How does an antibody grip a surface where oily side chains, charged groups and the polar backbone of short strands and loops lie side by side? Covering the oily parts is favorable, but any polar group buried along the way loses its water and needs a new partner. That is the problem posed by this site on a glutathione peroxidase from Rheinheimera.

The target sequence, possibly a single domain of the protein, is: MNDTVKNDTARPELPDRLSVNPRSKHYVAAIFEHDIGIKLNGKERFDVEEYCISEGWVKVAAAKALDRRGQPLLMTLKGTVEAFYR

The starting antibody Fv, numbered sequentially along each chain, is: VH: QVQLVQSGAEVKKPGASVKVSCKASGYTFTKHVMHWVRQAPGQGLEWMGYIDPENGETEYNQKFKDRVTMTRDTSTSTVYMELSSLRSEDTAVYYCARAEKDPLLIRYWGQGTLVTVSS VL: DVVMTQSPLSLPVTLGQPASISCRSSQSLLLIGVGQMLHWFQQRPGQSPRRLIYKASNRDSGVPDRFSGSGSGTDFTLKISRVEAEDVGVYYCSQGKRTPVTFGGGTKVEIK

Co-folded model of the target and the binder:
Amino acid sequence: MNDTVKNDTARPELPDRLSVNPRSKHYVAAIFEHDIGIKLNGKERFDVEEYCISEGWVKVAAAKALDRRGQPLLMTLKGTVEAFYR
Amino acid sequence: QVQLVQSGAEVKKPGASVKVSCKASGYTFTKHVMHWVRQAPGQGLEWMGYIDPENGETEYNQKFKDRVTMTRDTSTSTVYMELSSLRSEDTAVYYCARAEKDPLLIRYWGQGTLVTVSS
Amino acid sequence: DVVMTQSPLSLPVTLGQPASISCRSSQSLLLIGVGQMLHWFQQRPGQSPRRLIYKASNRDSGVPDRFSGSGSGTDFTLKISRVEAEDVGVYYCSQGKRTPVTFGGGTKVEIK
């Protein structure tokens, strides 16, 4: 059905919210096939595990904290979020 | 063309300090983080830390936190790594390595500097 | 810390035959905007490491196409489709998702 893969410009629209966690409803596997940038308050970040543009936040791993499943706890950094294809 | 040229080999006694330099060329020095990675003879690679040359901020591997200092001189496009209180197990080749725009995405390596710590 | 486990530690290969190196991480290496933060370095005898593959599957400029990387999450593979004499050396995987930056223990590739 999606036979536009040969066209490098045929990229999915970047969602308002995106997560790296495959259990999240905000996980979109097709997007991770592309080179994306994320800015928070105009400064590019390279450590983002989830973002939401409309609510204005990103989530990054807290240094040493783990949740009950042994995964890093995420901390929320507020600000103006931009997501873009490179 | 990116080049990272390191200072020459050093022989030190236990308890001394060593300062290794890494001169960068072929790119905008302040736009890329510089890492230091060491390799003991016959062993694997061990990350020591990095410095952001724009502002001088550092992050060190906790193993070296009390003994390592990284600095830079933007006027000469040079980073430095100083390791104090040397022990024989600090004998290693020390590499500087430049990241891409992503600060943890290492790409280019210097030629290495052998530091030998012996009595 | 993210633990990187490579296998095998030693890989004797007949010239012209394929080679495959496995790397596992103790955590997923995926980040938004950057992808799978798993990289492969080659260290020939007496030389500095050289990056071969970045972000799991991207071949660096000047790296022969007999080198390929694959994998996602925690499980990654470097393949050499036809080993040549100049491929002798130690291969390291590395993760760049979190500090401390960590490396696998290395795989020594030799021609038998």

All structures and effects described here are predictions from modelling, untested by experiment.

At the start, VL L30, L31, I32 and V34 in CDR-L1 lie against the target, VL K97 and R98 in CDR-L3 form salt bridges with target E49, and VH K101, D102 and P103 in CDR-H3 touch target F46. Each mutant is built on and compared with the working design, meaning the best one so far.

What happens when VL G33N and VL M37Q are made together in CDR-L1? The pair is predicted to strengthen binding, and both changes enter the working design. Glycine only grazes the target, whereas asparagine rests against target G37, I38 and F46 and hydrogen-bonds to the backbone of R45 and V48. Position 37 has no steady contact as either residue. An amide suits exposed backbone, but neither change can be credited alone.

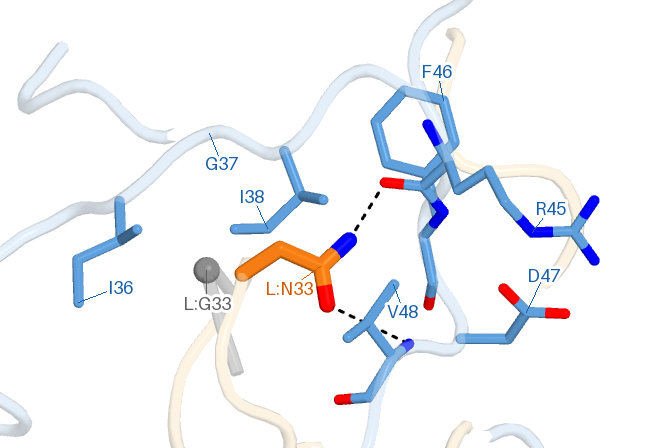
VL G33N near target G37, I38, R45, F46 and V48, with the old side chain gray, the new one orange and target residues blue. These views use one predicted model apiece and draw its polar contacts as dashes; the text follows the consensus of the predictions, so the two can differ.

How does VL L30F, from an aliphatic side chain to an aromatic one, fare? It is predicted to weaken binding and is dropped. Phenylalanine meets target V20 and F32 just as leucine does, while a salt bridge from VL K55 to target D35 disappears. The ring finds no new partner, so leucine's shape may simply fit this oily patch better.

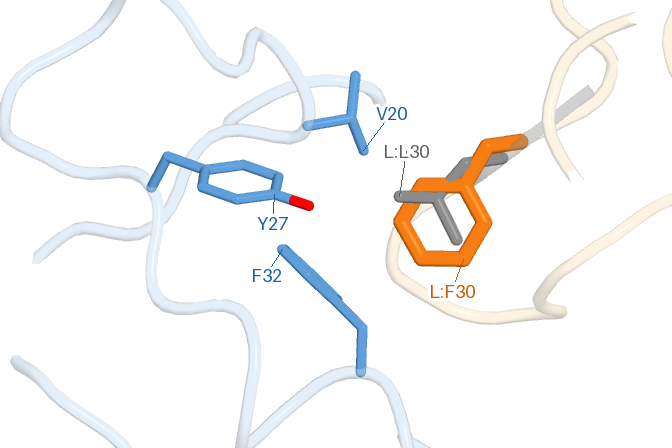
VL L30F beside target V20, Y27 and F32.

What does VL N33L do? Predicted binding weakens, so asparagine stays. Its hydrogen bonds to the backbone of target R45 and V48 give way to a leucine that the model cannot place reliably. The two residues are similar in size, which suggests that a bulky nonpolar group is a poor neighbor for this stretch of backbone.

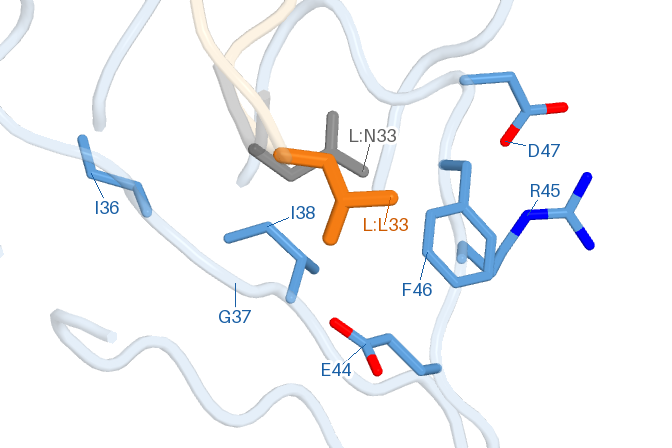
VL N33L among target I36, G37, I38, R45 and F46.

What is the effect of VH L105T in CDR-H3? The model predicts stronger binding, and threonine is carried forward. Neither the old nor the new residue touches the target steadily, and the salt bridge between VL K55 and target D35 is lost, so that bridge appears dispensable. The contacts do not explain the gain.

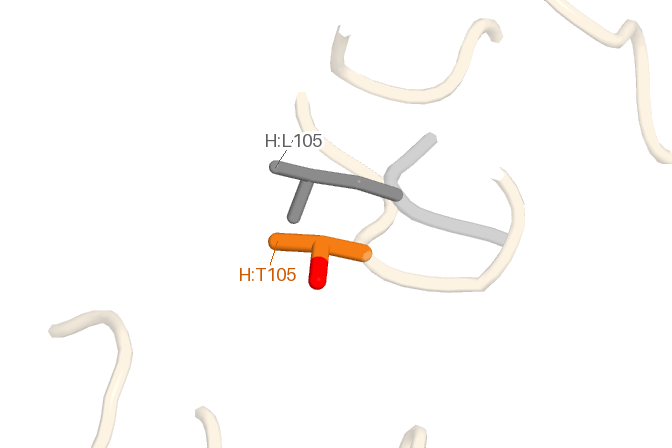
VH L105T, with no target residue near enough to be drawn.

What follows from pairing VL L30M with the framework change VL Y54V? This mutant is predicted to weaken binding, and neither change is kept. Methionine retains leucine's contacts with target V20 and F32, and position 54 has no steady contact before or after. VL N33, however, loses its hydrogen bond and side-chain contact with target V48. Either change could be responsible.

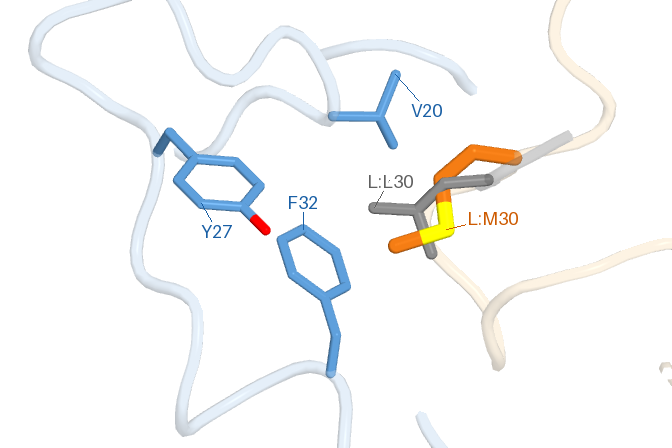
VL L30M beside target V20, Y27 and F32.

And VL I32L together with VL N33I? Predicted binding weakens greatly, and both are discarded. VL I32 ordinarily fills a largely hydrophobic pocket that includes target L18, V20, F32, I38, V48 and Y51, while its backbone hydrogen-bonds to that of V48. VL N33 adds its own bonds to target backbone. Neither replacement settles into a dependable position, and the damage cannot be divided between them.

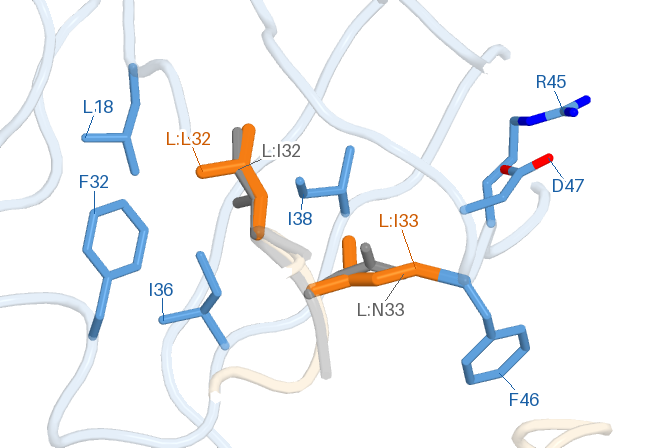
VL I32L and N33I near target L18, F32, I38, R45 and F46.

What comes of the single change VL I32T? It is predicted to weaken binding sharply, so isoleucine remains. Threonine keeps the backbone bond to target V48 and adds another hydrogen bond there, but no longer reaches L18, I36, I38, E50 or Y51. VL N33 also lets go of target V48, and VL V34 of target F46. An extra polar bond apparently cannot repay an underfilled pocket.

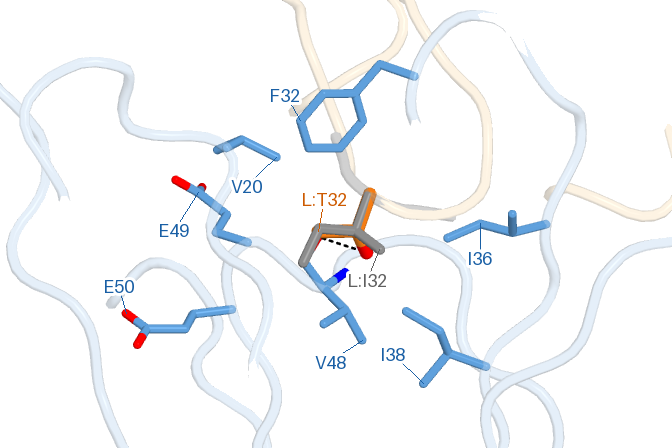
VL I32T among target V20, F32, I38, V48 and E49.

How does VL R98K, which preserves the positive charge, compare? Weaker binding is predicted, and the change is set aside. Arginine forms a salt bridge with target E49 and leans on P72. Lysine misses the bridge and only brushes P72, and VL N33 loses touch with target G37. With no contact gained in return, these losses may account for the result.

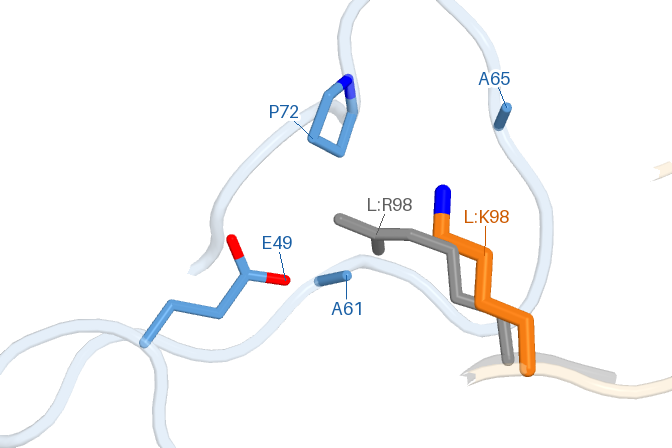
VL R98K near target E49, A61, A65 and P72.

What does VL V34G do to the complex? It is predicted to strengthen binding greatly and joins the working design. Valine's contact with target F46 goes, as does that of VL N33 with target V48, but the glycine backbone now hydrogen-bonds to the backbone of target I36. Lacking a side chain, glycine probably lets the loop bend and approach closely enough for this pairing.

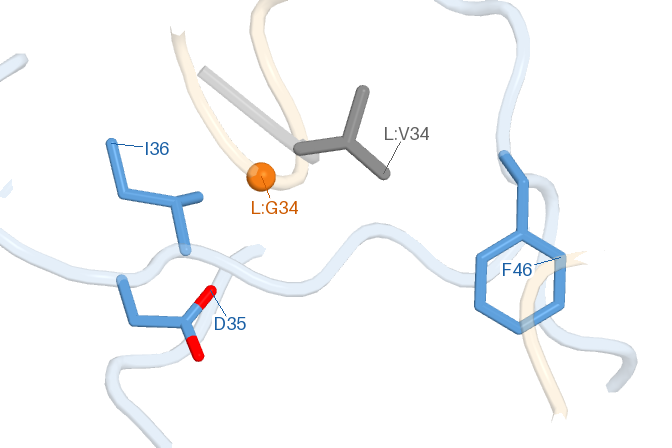
VL V34G near target D35, I36 and F46.

What about VL G34R at the same position? Predicted binding weakens by a wide margin, so glycine is retained. Arginine lies against target F46 and hydrogen-bonds to its backbone, and VL K55 regains its salt bridge to target D35, but the backbone pairing with I36 is gone. Together with the valine result, this suggests that room or flexibility matters more here than side-chain contact.

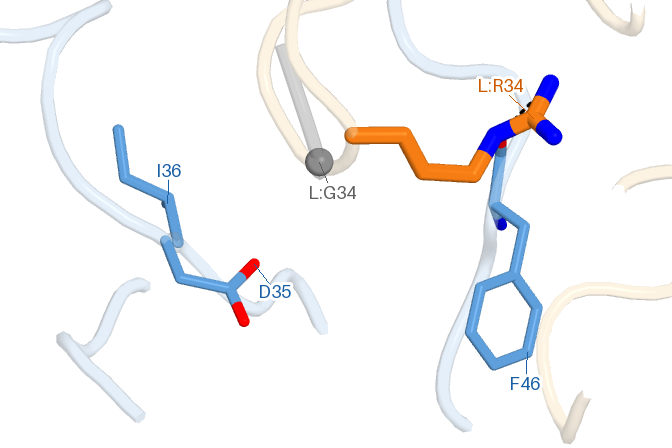
VL G34R near target D35, I36 and F46.

How does VL I32L behave on its own? It is predicted to weaken binding and is not adopted. Leucine touches the same pocket residues as isoleucine and keeps the backbone bond to target V48, yet neighboring VL N33 loses its hydrogen bond to V48. Moving the side-chain branch by one carbon may alter how the loop sits.

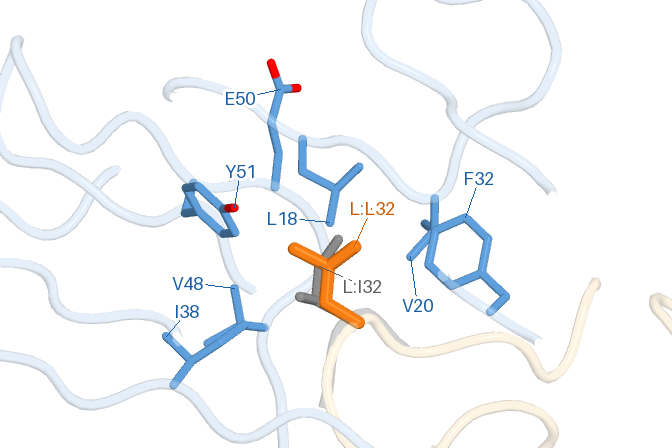
VL I32L among target L18, V20, F32, I38, V48 and Y51.

What results from VH D102E in CDR-H3? Predicted binding is essentially unchanged, and aspartate stays. Both acids rest against target F46 without forming a salt bridge, so the extra methylene seems to have little to add or disturb.

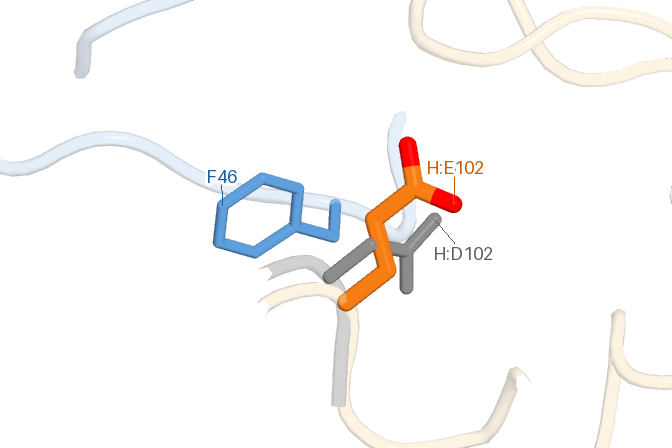
VH D102E beside target F46.

Where does VL L30P lead? The prediction is weaker binding, so leucine is kept. Proline still touches target V20 but not F32, and the backbone bond from VL G34 to target I36 is lost, although VL Q27 gains contact with target P72. The compact ring likely covers less of the patch and may also constrain the loop.

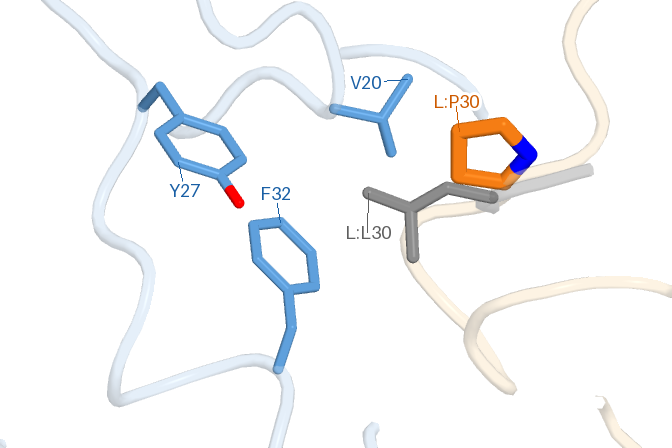
VL L30P beside target V20, Y27 and F32.

What happens with VL N33G, which restores the starting residue? It is predicted to strengthen binding and becomes part of the working design. Asparagine's bonds to the backbone of target R45, F46 and V48 give way to a hydrogen bond from the glycine backbone to target R86. VL G34 switches its backbone partner from target I36 to F46, while VH P103 leaves target F46 and VL I32 leaves target E49. Adjacent glycines may allow a better loop shape, so the merit of asparagine could depend on its neighbor.

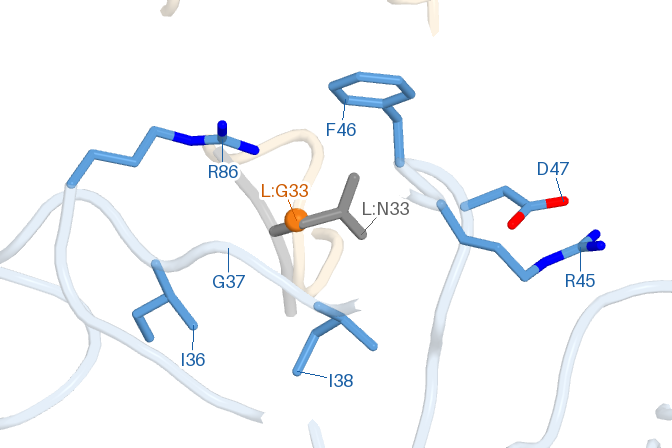
VL N33G near target I36, R45, F46 and R86.

How does VL G33L fare in this setting? A large weakening of binding is predicted, and glycine stays. Leucine contacts target F46 and pairs its backbone with I36, but the bond to R86 and the pairing of VL G34 with target F46 both vanish. VH P103 returns to target F46, and VH K101 forms a salt bridge with target E44 while nearing the like-charged R86. As before, nonpolar bulk seems ill suited to position 33.

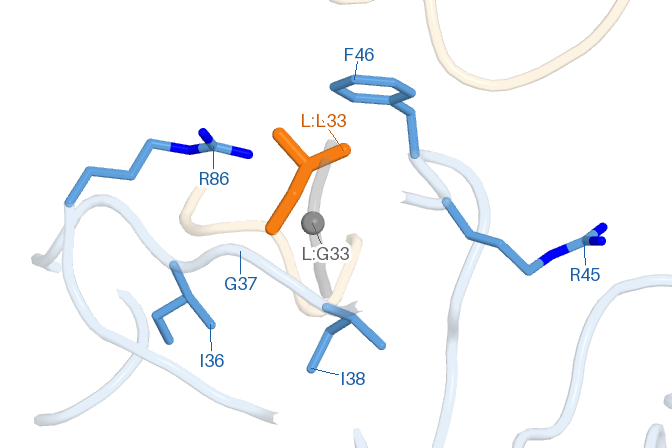
VL G33L near target I36, R45, F46 and R86.

What do VH E59W in CDR-H2 and VL L30W do in combination? They are predicted to weaken binding, and both are dropped. VH position 59 has no steady target contact with either residue, and VL W30 reaches only target V20 and F32, as leucine does. The contacts give no clear explanation, and neither change is tested separately.

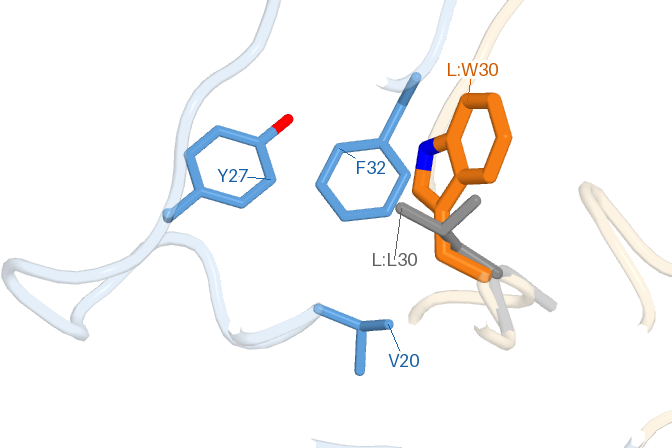
VL L30W beside target V20, Y27 and F32.

What is the consequence of VL R98L, which removes the charge? Predicted binding stays about level, and arginine is retained. Leucine gives up the salt bridge to target E49 and the contact with P72, merely skimming A61 and A63. Meanwhile VL K97 forms a salt bridge with target E49. That compensation, which does not appear in the lysine mutant, may be why leucine is tolerated.

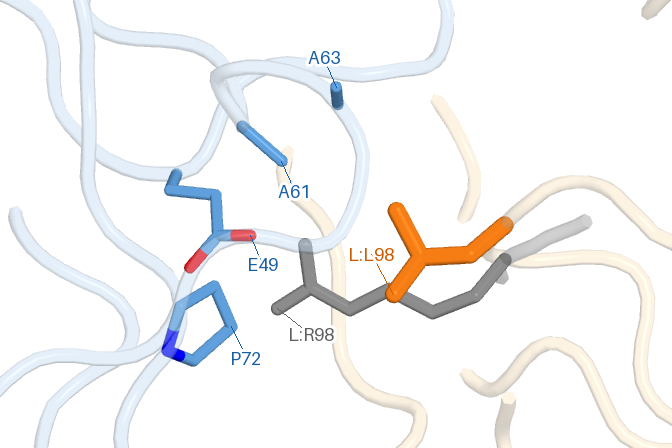
VL R98L near target E49, A61, A63 and P72.

What does VL L31H bring about? It is predicted to weaken binding severely, so leucine remains. Leucine lies against target D47 and E49. Histidine touches F46 and D47 and hydrogen-bonds to E49 and the F46 backbone, while VH K101 and VL K97 gain salt bridges to target E44 and E49, respectively. These gains do not explain the outcome, though the new bonds may fail to repay the cost of burying a polar ring.

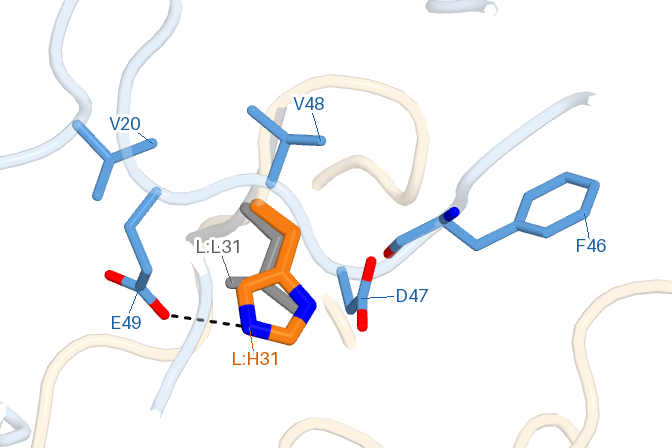
VL L31H near target F46, D47, V48 and E49.

The best design overall carries VH L105T, VL V34G and VL M37Q, with VL position 33 back at glycine. It is predicted to bind far more strongly than the starting antibody, and its interface is modelled with confidence.

Its sequence is: VH: QVQLVQSGAEVKKPGASVKVSCKASGYTFTKHVMHWVRQAPGQGLEWMGYIDPENGETEYNQKFKDRVTMTRDTSTSTVYMELSSLRSEDTAVYYCARAEKDPLTIRYWGQGTLVTVSS VL: DVVMTQSPLSLPVTLGQPASISCRSSQSLLLIGGGQQLHWFQQRPGQSPRRLIYKASNRDSGVPDRFSGSGSGTDFTLKISRVEAEDVGVYYCSQGKRTPVTFGGGTKVEIK

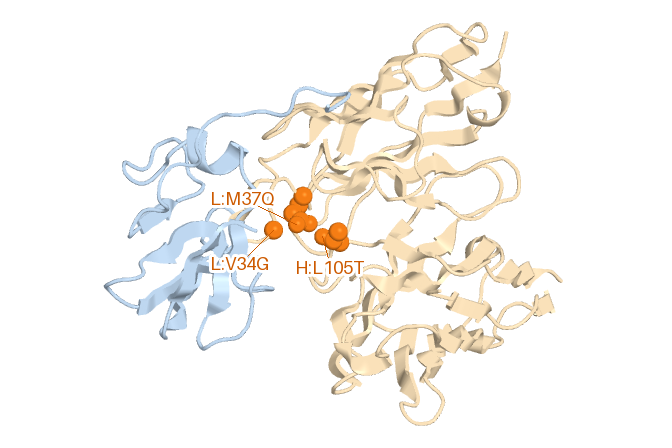
The whole final complex, with the target pale blue, the antibody pale orange and side chains that differ from the start as orange spheres.

For this target, the predictions favor a CDR-L1 that presents aliphatic side chains followed by bare backbone. VL 32 is best as isoleucine, filling the pocket formed by target L18, V20, F32, I38, V48 and Y51 while pairing with the V48 backbone. Leucine is favored at VL 30, against target V20 and F32, and at VL 31, against target D47 and E49. Glycines at VL 33 and 34 offer backbone hydrogen bonds to target R86 and F46.

Around this core, VH K101 and D102 cover target F46, with either acid acceptable at 102. Target E49 appears to want a positive partner, supplied by VL R98 or K97. VH T105 is favored without any steady contact. The predictions argue against bulk at VL 33 or 34, threonine or even leucine at VL 32, phenylalanine or proline at VL 30, histidine at VL 31 and lysine at VL 98. Added hydrogen bonds and salt bridges count for little in these models when they come with a change to the close fit of CDR-L1 that leaves its favored residues behind.